# Side-chain variation in an antibody Fv modelled against a DUF952 protein

The starting design is an antibody Fv set against a DUF952 domain-containing protein from Alphaproteobacteria. Every structure and binding outcome here comes from computation, not experiment.

Target sequence: MAHIFKLLRAVEWAAFEASGEFAGSPDDLRDGYIHMSTADQVEGTFVKYFAGEAGVVRVALDPQALGEALRWEPSRGGALFPHLYRALRLDEVVAATPL

Starting design: VH: EVQLVESGGGLVQPGGSLRLSCAASGFTFKKFLMNWVRQAPGKGLEWVGEIYRGNFSGTTHYAESVKGRFTISRDDSKNSLYLQMNSLKTEDTAVYYCARSNTYIRGEDDEDEPRMPWGQGTTVTVSS VL: DIVMTQTPLSLSVTPGQPASISCKSSQSLLGYEDFWSLNWVLQKPGQSPQRLIYEADFRASGVPDRFSGSGSGTDFTLKISRVEAEDVGVYYCMQSRGRLTFGQGTKLEIK

Co-folded model of the target and the binder:
Amino acid sequence: MAHIFKLLRAVEWAAFEASGEFAGSPDDLRDGYIHMSTADQVEGTFVKYFAGEAGVVRVALDPQALGEALRWEPSRGGALFPHLYRALRLDEVVAATPL
Amino acid sequence: EVQLVESGGGLVQPGGSLRLSCAASGFTFKKFLMNWVRQAPGKGLEWVGEIYRGNFSGTTHYAESVKGRFTISRDDSKNSLYLQMNSLKTEDTAVYYCARSNTYIRGEDDEDEPRMPWGQGTTVTVSS
Amino acid sequence: DIVMTQTPLSLSVTPGQPASISCKSSQSLLGYEDFWSLNWVLQKPGQSPQRLIYEADFRASGVPDRFSGSGSGTDFTLKISRVEAEDVGVYYCMQSRGRLTFGQGTKLEIK
């Protein structure tokens, strides 16, 4: 059973814990869905967009529990990435790991 | 078919107020960040501001030239975007366009291919 | 904010000749999943802006194949392989990596 992941900045994770919902990072809000990564993709996402940032939290999620709002859509290179077309709820978090 | 239709433009004196509307159709309006963009006569395009998706408290950001005078709002039940313009200045004279966020969506529905649709614009003239 | 610089600011082209417009950004336009957040918009005389190219090199629906976009990082190009009379207008590059910003525009005229 393969998890998928969302990388959150420290302030985003704190707000998510406090409110119980995560609407998206600025890029997610501009694109209209929450960008997520598979295990094979998450390191690349960290290096490209989070390098040098302190307090990043890796949030693990079960793709089957997210339901039909989760879509797998191609990147520019053709690889499929998971996209969530709604807010993420705190009770959907399987694990949260500080990096 | 994605459509954005602006309305509410007109002639107003400096210091006056005007409220613009943008009616959206053909997409799930509440899921998108929306923008206002303007173009002064003979000039290029200038971003005015943005409003995040309604379910996220409608966070707004503004160009420095309009901050404190303009307010963006949305009504997701009416698929409508608004721009309240107060303390208008002659330099606010422009055609105002609404624009949906530039979302790259690939999937089974290729009809989402158009990204960043533009309305036809509504003209605001601020003149004594 | 991301500064967008277009060159040239005007072009005068004989019909049938190619045209090329450069757009440079003050920082990388790399978006998530390797998409370039760079768009080209045409405003024909007396009309509202219309989208030509999105994500650096995808043609919008209905745009003729004589228009092509290319580039990466901070450097992007719009090419028209054979300019036609209907192509007159002002071309803008626009980035959507952050708050929208636009190039100054390139006015295309037929000589």

Numbering is sequential along each chain. Binder residues carry the prefix VH or VL, and unprefixed residues belong to the target.

CDR-L1 supplies much of the interface. VL Tyr32 lies against Asp27, His35 and Tyr49, VL Glu33 hydrogen-bonds to His35 and His83, and VL Phe35 rests on Ser75 and Arg76. Salt bridges join VL Asp34 to Lys48, VL Asp57 to Arg76, VL Arg97 to Asp27 and VH Glu50 to Arg30. In CDR-H2, VH Tyr52 and VH Phe56 cover the helical Leu29.

Each step applies two swaps to the parent, the best design so far, and is judged against it.

## 1. VH R106N and VL Y32R

Together, these swaps are predicted to strengthen binding. VL Arg32 keeps the tyrosine's packing and adds a salt bridge to Asp27, which plausibly outweighs its closeness to the positive Lys6. In CDR-H3, VH Asn106 gives up the arginine's contact with Pro74 and only grazes Glu73. VH Arg53 also loses its hydrogen bond to the Ala23 backbone. Both swaps are carried forward.

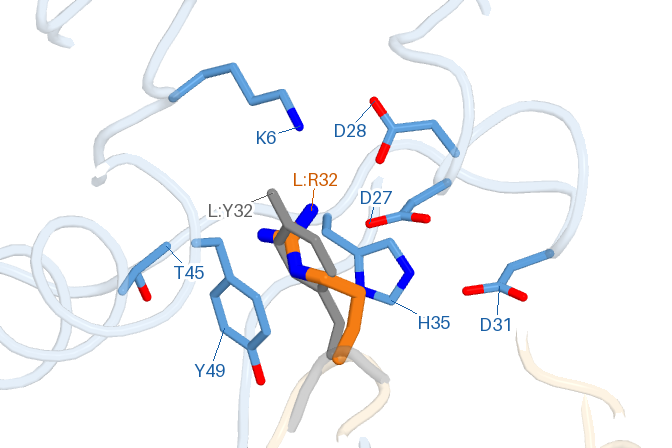
VL Y32R near Lys6, Asp27, His35 and Tyr49, with the old side chain gray, the new one orange and target residues blue. Only one of the repeated predictions is pictured each time, with dashes for its possible hydrogen bonds; the text counts only contacts that most of the models share.

## 2. VH R53T and VH I105W

The modelled interface deteriorates, and the parent stays. VH Arg53 lies against the loop residue Gly32 and hydrogen-bonds to its backbone, whereas the shorter threonine makes no lasting contact. VH Trp105 replaces a loosely placed isoleucine and bonds through its own backbone to Tyr85, apparently too little to compensate.

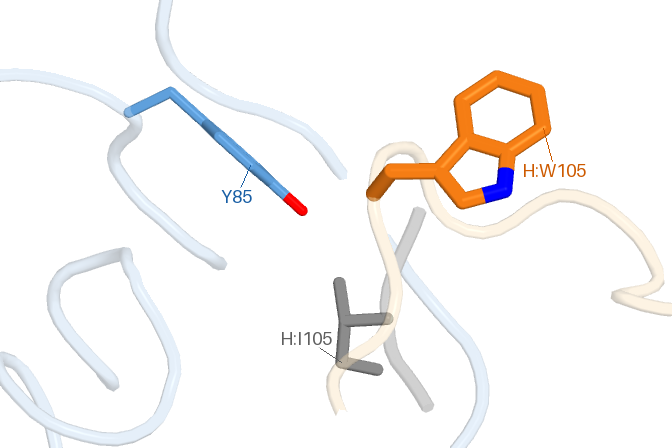
VH I105W beside Tyr85, with the old binder laid onto the new pose.

## 3. VH R53H and VL R32I

This pair is predicted to weaken binding greatly and is dropped. VL Ile32 preserves the packing but cannot form the salt bridge to Asp27. VH His53 still touches Gly32, though its hydrogen bond moves to the Leu29 backbone. The disturbance spreads: VH Glu50 loses its bridge to Arg30, and VL Glu33 its contacts with Ser75 and Arg76.

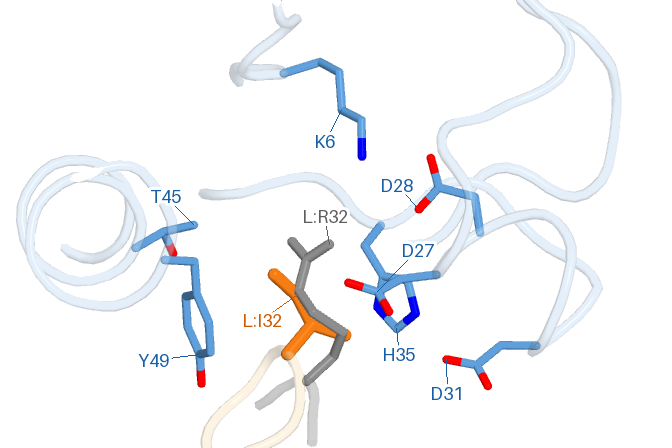
VL R32I among Asp27, His35 and Tyr49.

## 4. VH I105T and VL G98R

Predicted binding is essentially unchanged, so the parent is retained. VH Thr105, like the isoleucine, only brushes the target. In CDR-L3, VL Arg98 turns a faint contact with Arg30 into a backbone hydrogen bond and adds a salt bridge to Asp27. The contacts do not explain why no benefit follows.

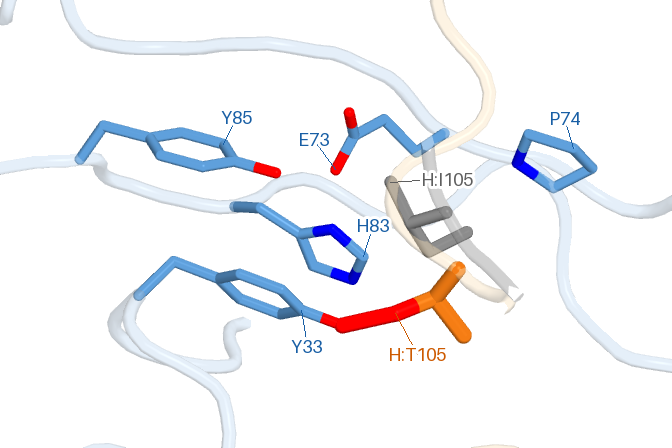
VH I105T near Tyr33, Glu73 and Tyr85.

## 5. VH E50Y and VL R97I

The modelled interface deteriorates sharply, and neither swap is kept. In the parent, VH Glu50 and VL Arg97 pair with Arg30 and Asp27 on the same target helix. Neutral replacements rule out those salt bridges, a likely cause, although the variant cannot be placed reliably enough to read its contacts.

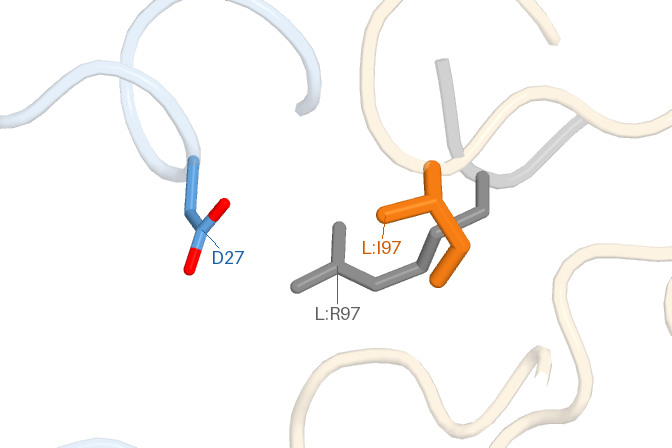
VL R97I beside Asp27.

## 6. VL D34A and VL W36Y

These CDR-L1 swaps are predicted to weaken binding severely, leaving the parent in place. Alanine lacks the carboxylate that pairs VL Asp34 with Lys48, and tyrosine offers a smaller ring where VL Trp36 meets Arg76. Either change could matter, but the variant's position on the target is uncertain.

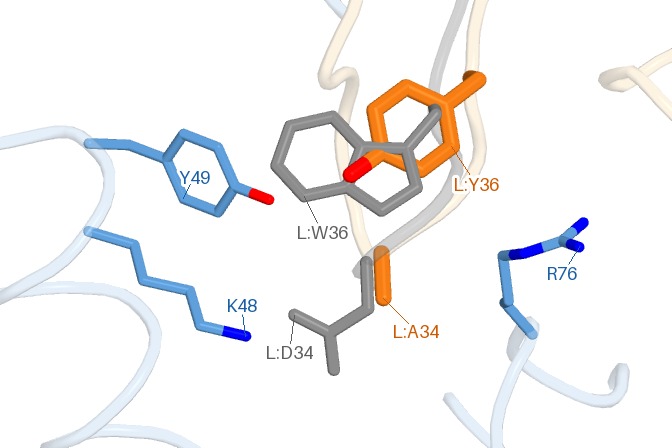
VL D34A and VL W36Y with Lys48, Tyr49 and Arg76.

## 7. VH R53F and VL D57G

A large deterioration of the modelled interface rules this pair out. Phenylalanine cannot reproduce the hydrogen bond from VH Arg53 to Gly32, and glycine removes the CDR-L2 charge that pairs with Arg76. This reasoning rests on the parent's contacts, since no dependable complex emerges.

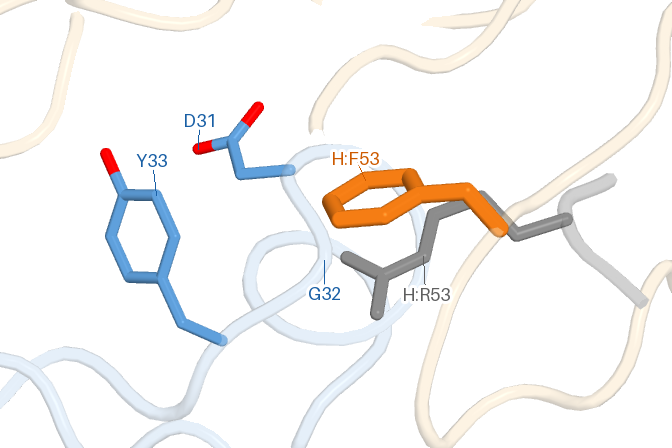
VH R53F near Asp31, Gly32 and Tyr33.

## 8. VH G107D and VL D34T

Binding is predicted to weaken markedly, and the parent stands. VL Thr34 loses the salt bridge to Lys48 and merely skims the surface, while VH Asp107 finds no steady partner where glycine hardly had one. VL Glu33 and VL Trp36 lose contacts with Arg76, and VL Phe35 with Ser75, suggesting that CDR-L1 loosens more widely.

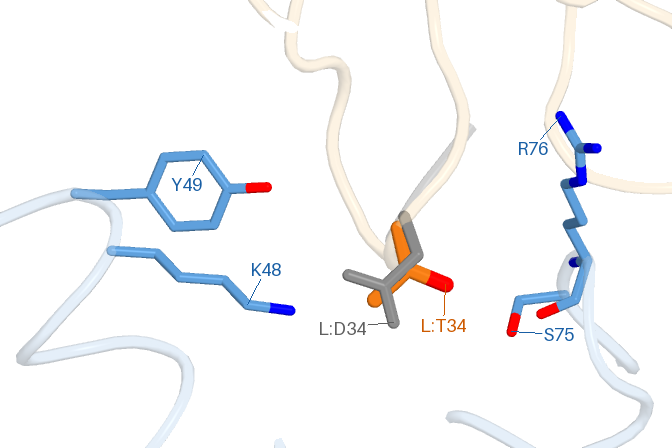
VL D34T with Lys48, Tyr49, Ser75 and Arg76.

## 9. VH Y52F and VH N55D

With these CDR-H2 swaps the modelled interface improves, and both enter the parent. VH Phe52 keeps the contact with Leu29 and now meets Arg30, perhaps because a ring without the hydroxyl settles more closely against the helix. VH position 55 makes no stable contact before or after, though an indirect contribution remains possible.

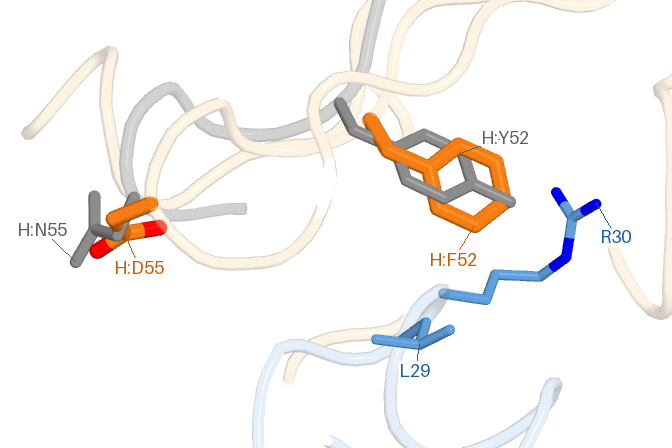
VH Y52F and VH N55D with Leu29 and Arg30.

## 10. VH Y104N and VL R32E

This step is predicted to weaken binding greatly and is discarded. VL Glu32 retains the packing and bonds to Asp27 through its backbone, but replaces the salt bridge with a negative charge beside Asp27 and Asp28. Repulsion probably outweighs the gains, which include a hydrogen bond from VH Asn104 to Tyr33, a residue the tyrosine only grazed.

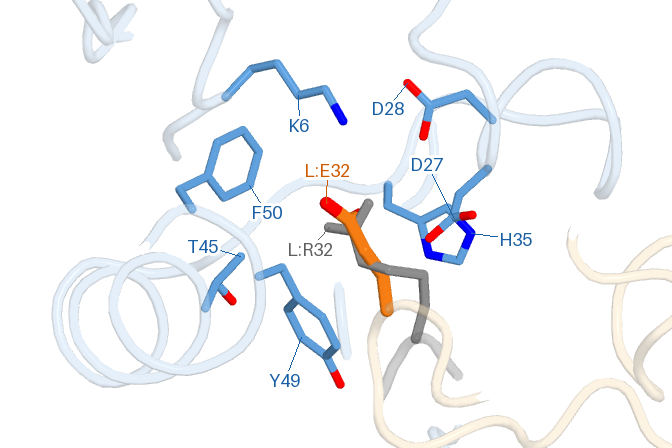
VL R32E near Asp27, Asp28, His35 and Tyr49.

## 11. VH F29V and VH F56L

The combination is predicted to strengthen binding and becomes the parent. VH Leu56 keeps Gly32 as a neighbour but trades Leu29 and Tyr33 for Arg86. VH position 29, in CDR-H1, has no steady target contact in either form. Elsewhere, VH Tyr104 gains contact with His83 while VL Leu30 leaves Lys48. These mixed changes offer no clear cause.

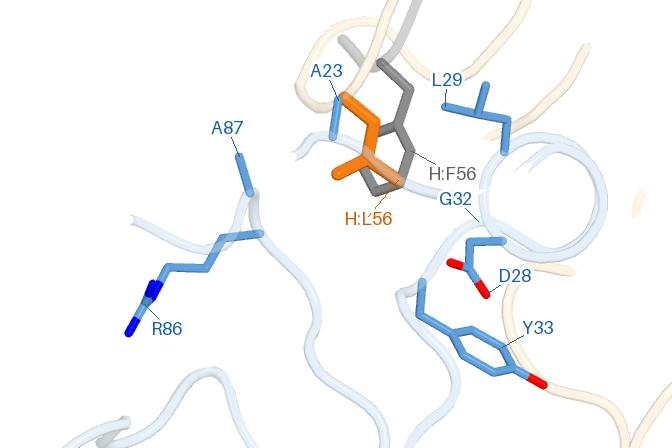
VH F56L among Leu29, Gly32, Tyr33 and Arg86.

## 12. VL F35Y and VL R97K

Here the modelled interface deteriorates, and the swaps are set aside. VL Tyr35 keeps the ring's contacts and adds hydrogen bonds to the Pro74 and Ser75 backbone. However, VL Lys97 loses the bridge to Asp27, and VH Tyr104 leaves His83. Arginine's reach and geometry may therefore matter at VL position 97, beyond its charge.

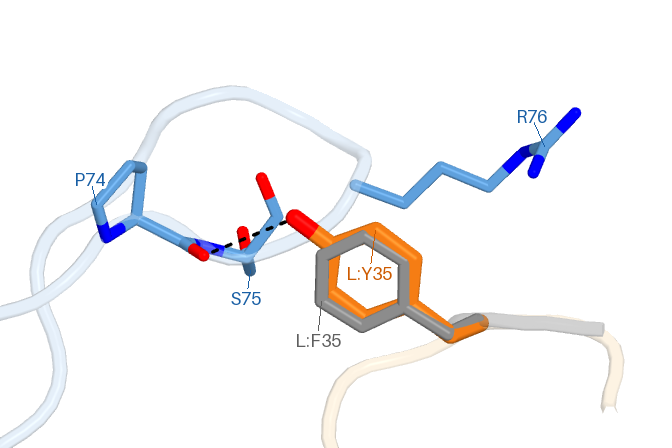
VL F35Y beside Pro74, Ser75 and Arg76.

## 13. VL R32W and VL E33D

These adjacent swaps are predicted to weaken binding and are not adopted. VL Trp32 extends its packing to Thr45 and Phe50 but offers Asp27 a hydrogen bond in place of a salt bridge. VL Asp33 still bonds to His83 and Arg76, yet loses His35 and Tyr49, possibly because it is shorter than glutamate.

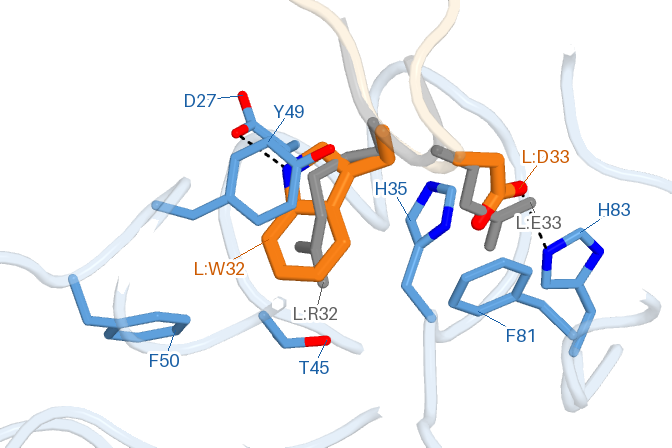
VL E33D and VL R32W with Asp27, His35, Tyr49 and His83.

## 14. VL E33F and VL R97N

The modelled interface deteriorates severely, so the parent remains. Phenylalanine cannot make the hydrogen bonds that link VL Glu33 to His35 and His83, and VL Asn97 has no charge to pair with Asp27. Both losses are inferred, as the variant has no trustworthy placement.

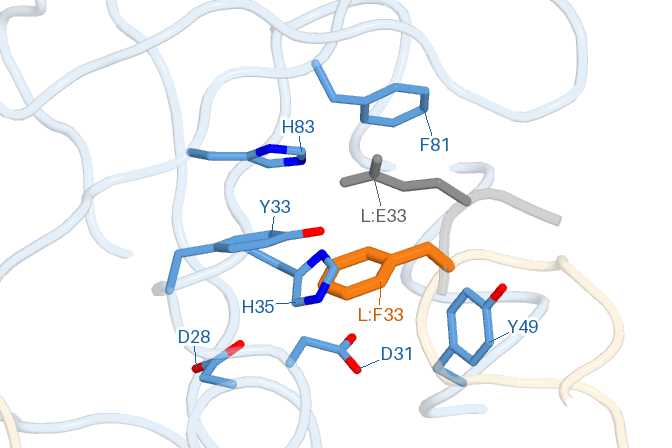
VL E33F near His35, Phe81 and His83, with the variant laid onto the earlier design's pose.

## 15. VH L56I and VL G98V

Binding is predicted to weaken, and neither swap is retained. VH Ile56 shifts from Gly32 and Arg86 to Ala23 and Leu29. VL Val98 loses the glycine's backbone hydrogen bond to Arg30, although VL Arg97 gains one. VH Tyr104 also stops packing against Glu73, Pro74 and His83, so these β-branched residues may alter how the Fv sits.

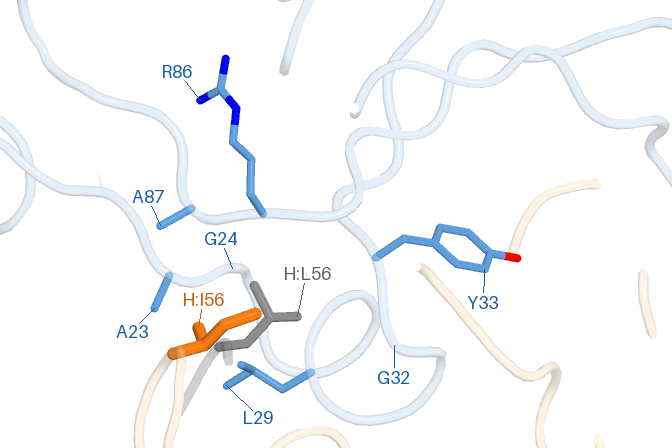
VH L56I among Ala23, Leu29, Gly32 and Arg86.

## The final design and what the target favors

The best design is that of step 11, carrying VH F29V, Y52F, N55D, F56L and R106N with VL Y32R. Its modelled interface is confidently placed and far better than the starting one.

Final design: VH: EVQLVESGGGLVQPGGSLRLSCAASGFTVKKFLMNWVRQAPGKGLEWVGEIFRGDLSGTTHYAESVKGRFTISRDDSKNSLYLQMNSLKTEDTAVYYCARSNTYINGEDDEDEPRMPWGQGTTVTVSS VL: DIVMTQTPLSLSVTPGQPASISCKSSQSLLGREDFWSLNWVLQKPGQSPQRLIYEADFRASGVPDRFSGSGSGTDFTLKISRVEAEDVGVYYCMQSRGRLTFGQGTKLEIK

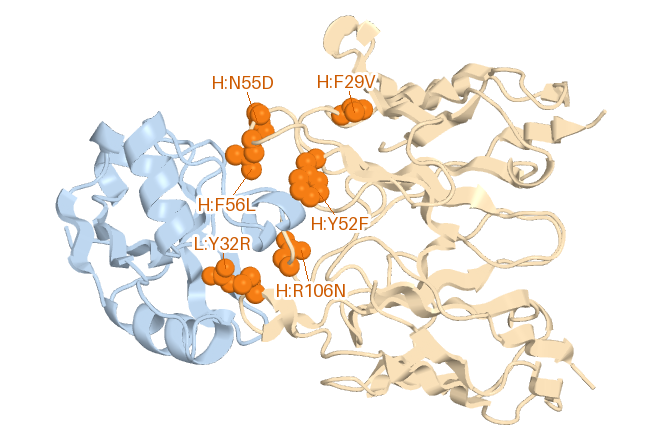
The final complex, with the target pale blue, the binder pale orange and side chains that differ from the start as orange spheres.

Because the swaps come in pairs, preferences at single positions are inferences. Above all, the predictions favor matched charges: arginines at VL 32 and VL 97 facing Asp27, and carboxylates at VH 50, VL 34 and VL 57 facing Arg30, Lys48 and Arg76, respectively. They also favor glutamate at VL 33, long enough to span His35 and His83, and arginine at VH 53 to reach the Gly32 backbone.

Around these polar anchors, the preferred packing comes from VH Phe52 on Leu29 and Arg30, VH Leu56 by Gly32 and Arg86, VH Tyr104 by Pro74 and His83, and aromatic rings at VL 35 and VL 36 along Arg76. The predictions disfavor placing an acid beside Asp27 and Asp28, and neutralizing or shortening the charged anchors, even in exchange for extra hydrogen bonds or broader packing.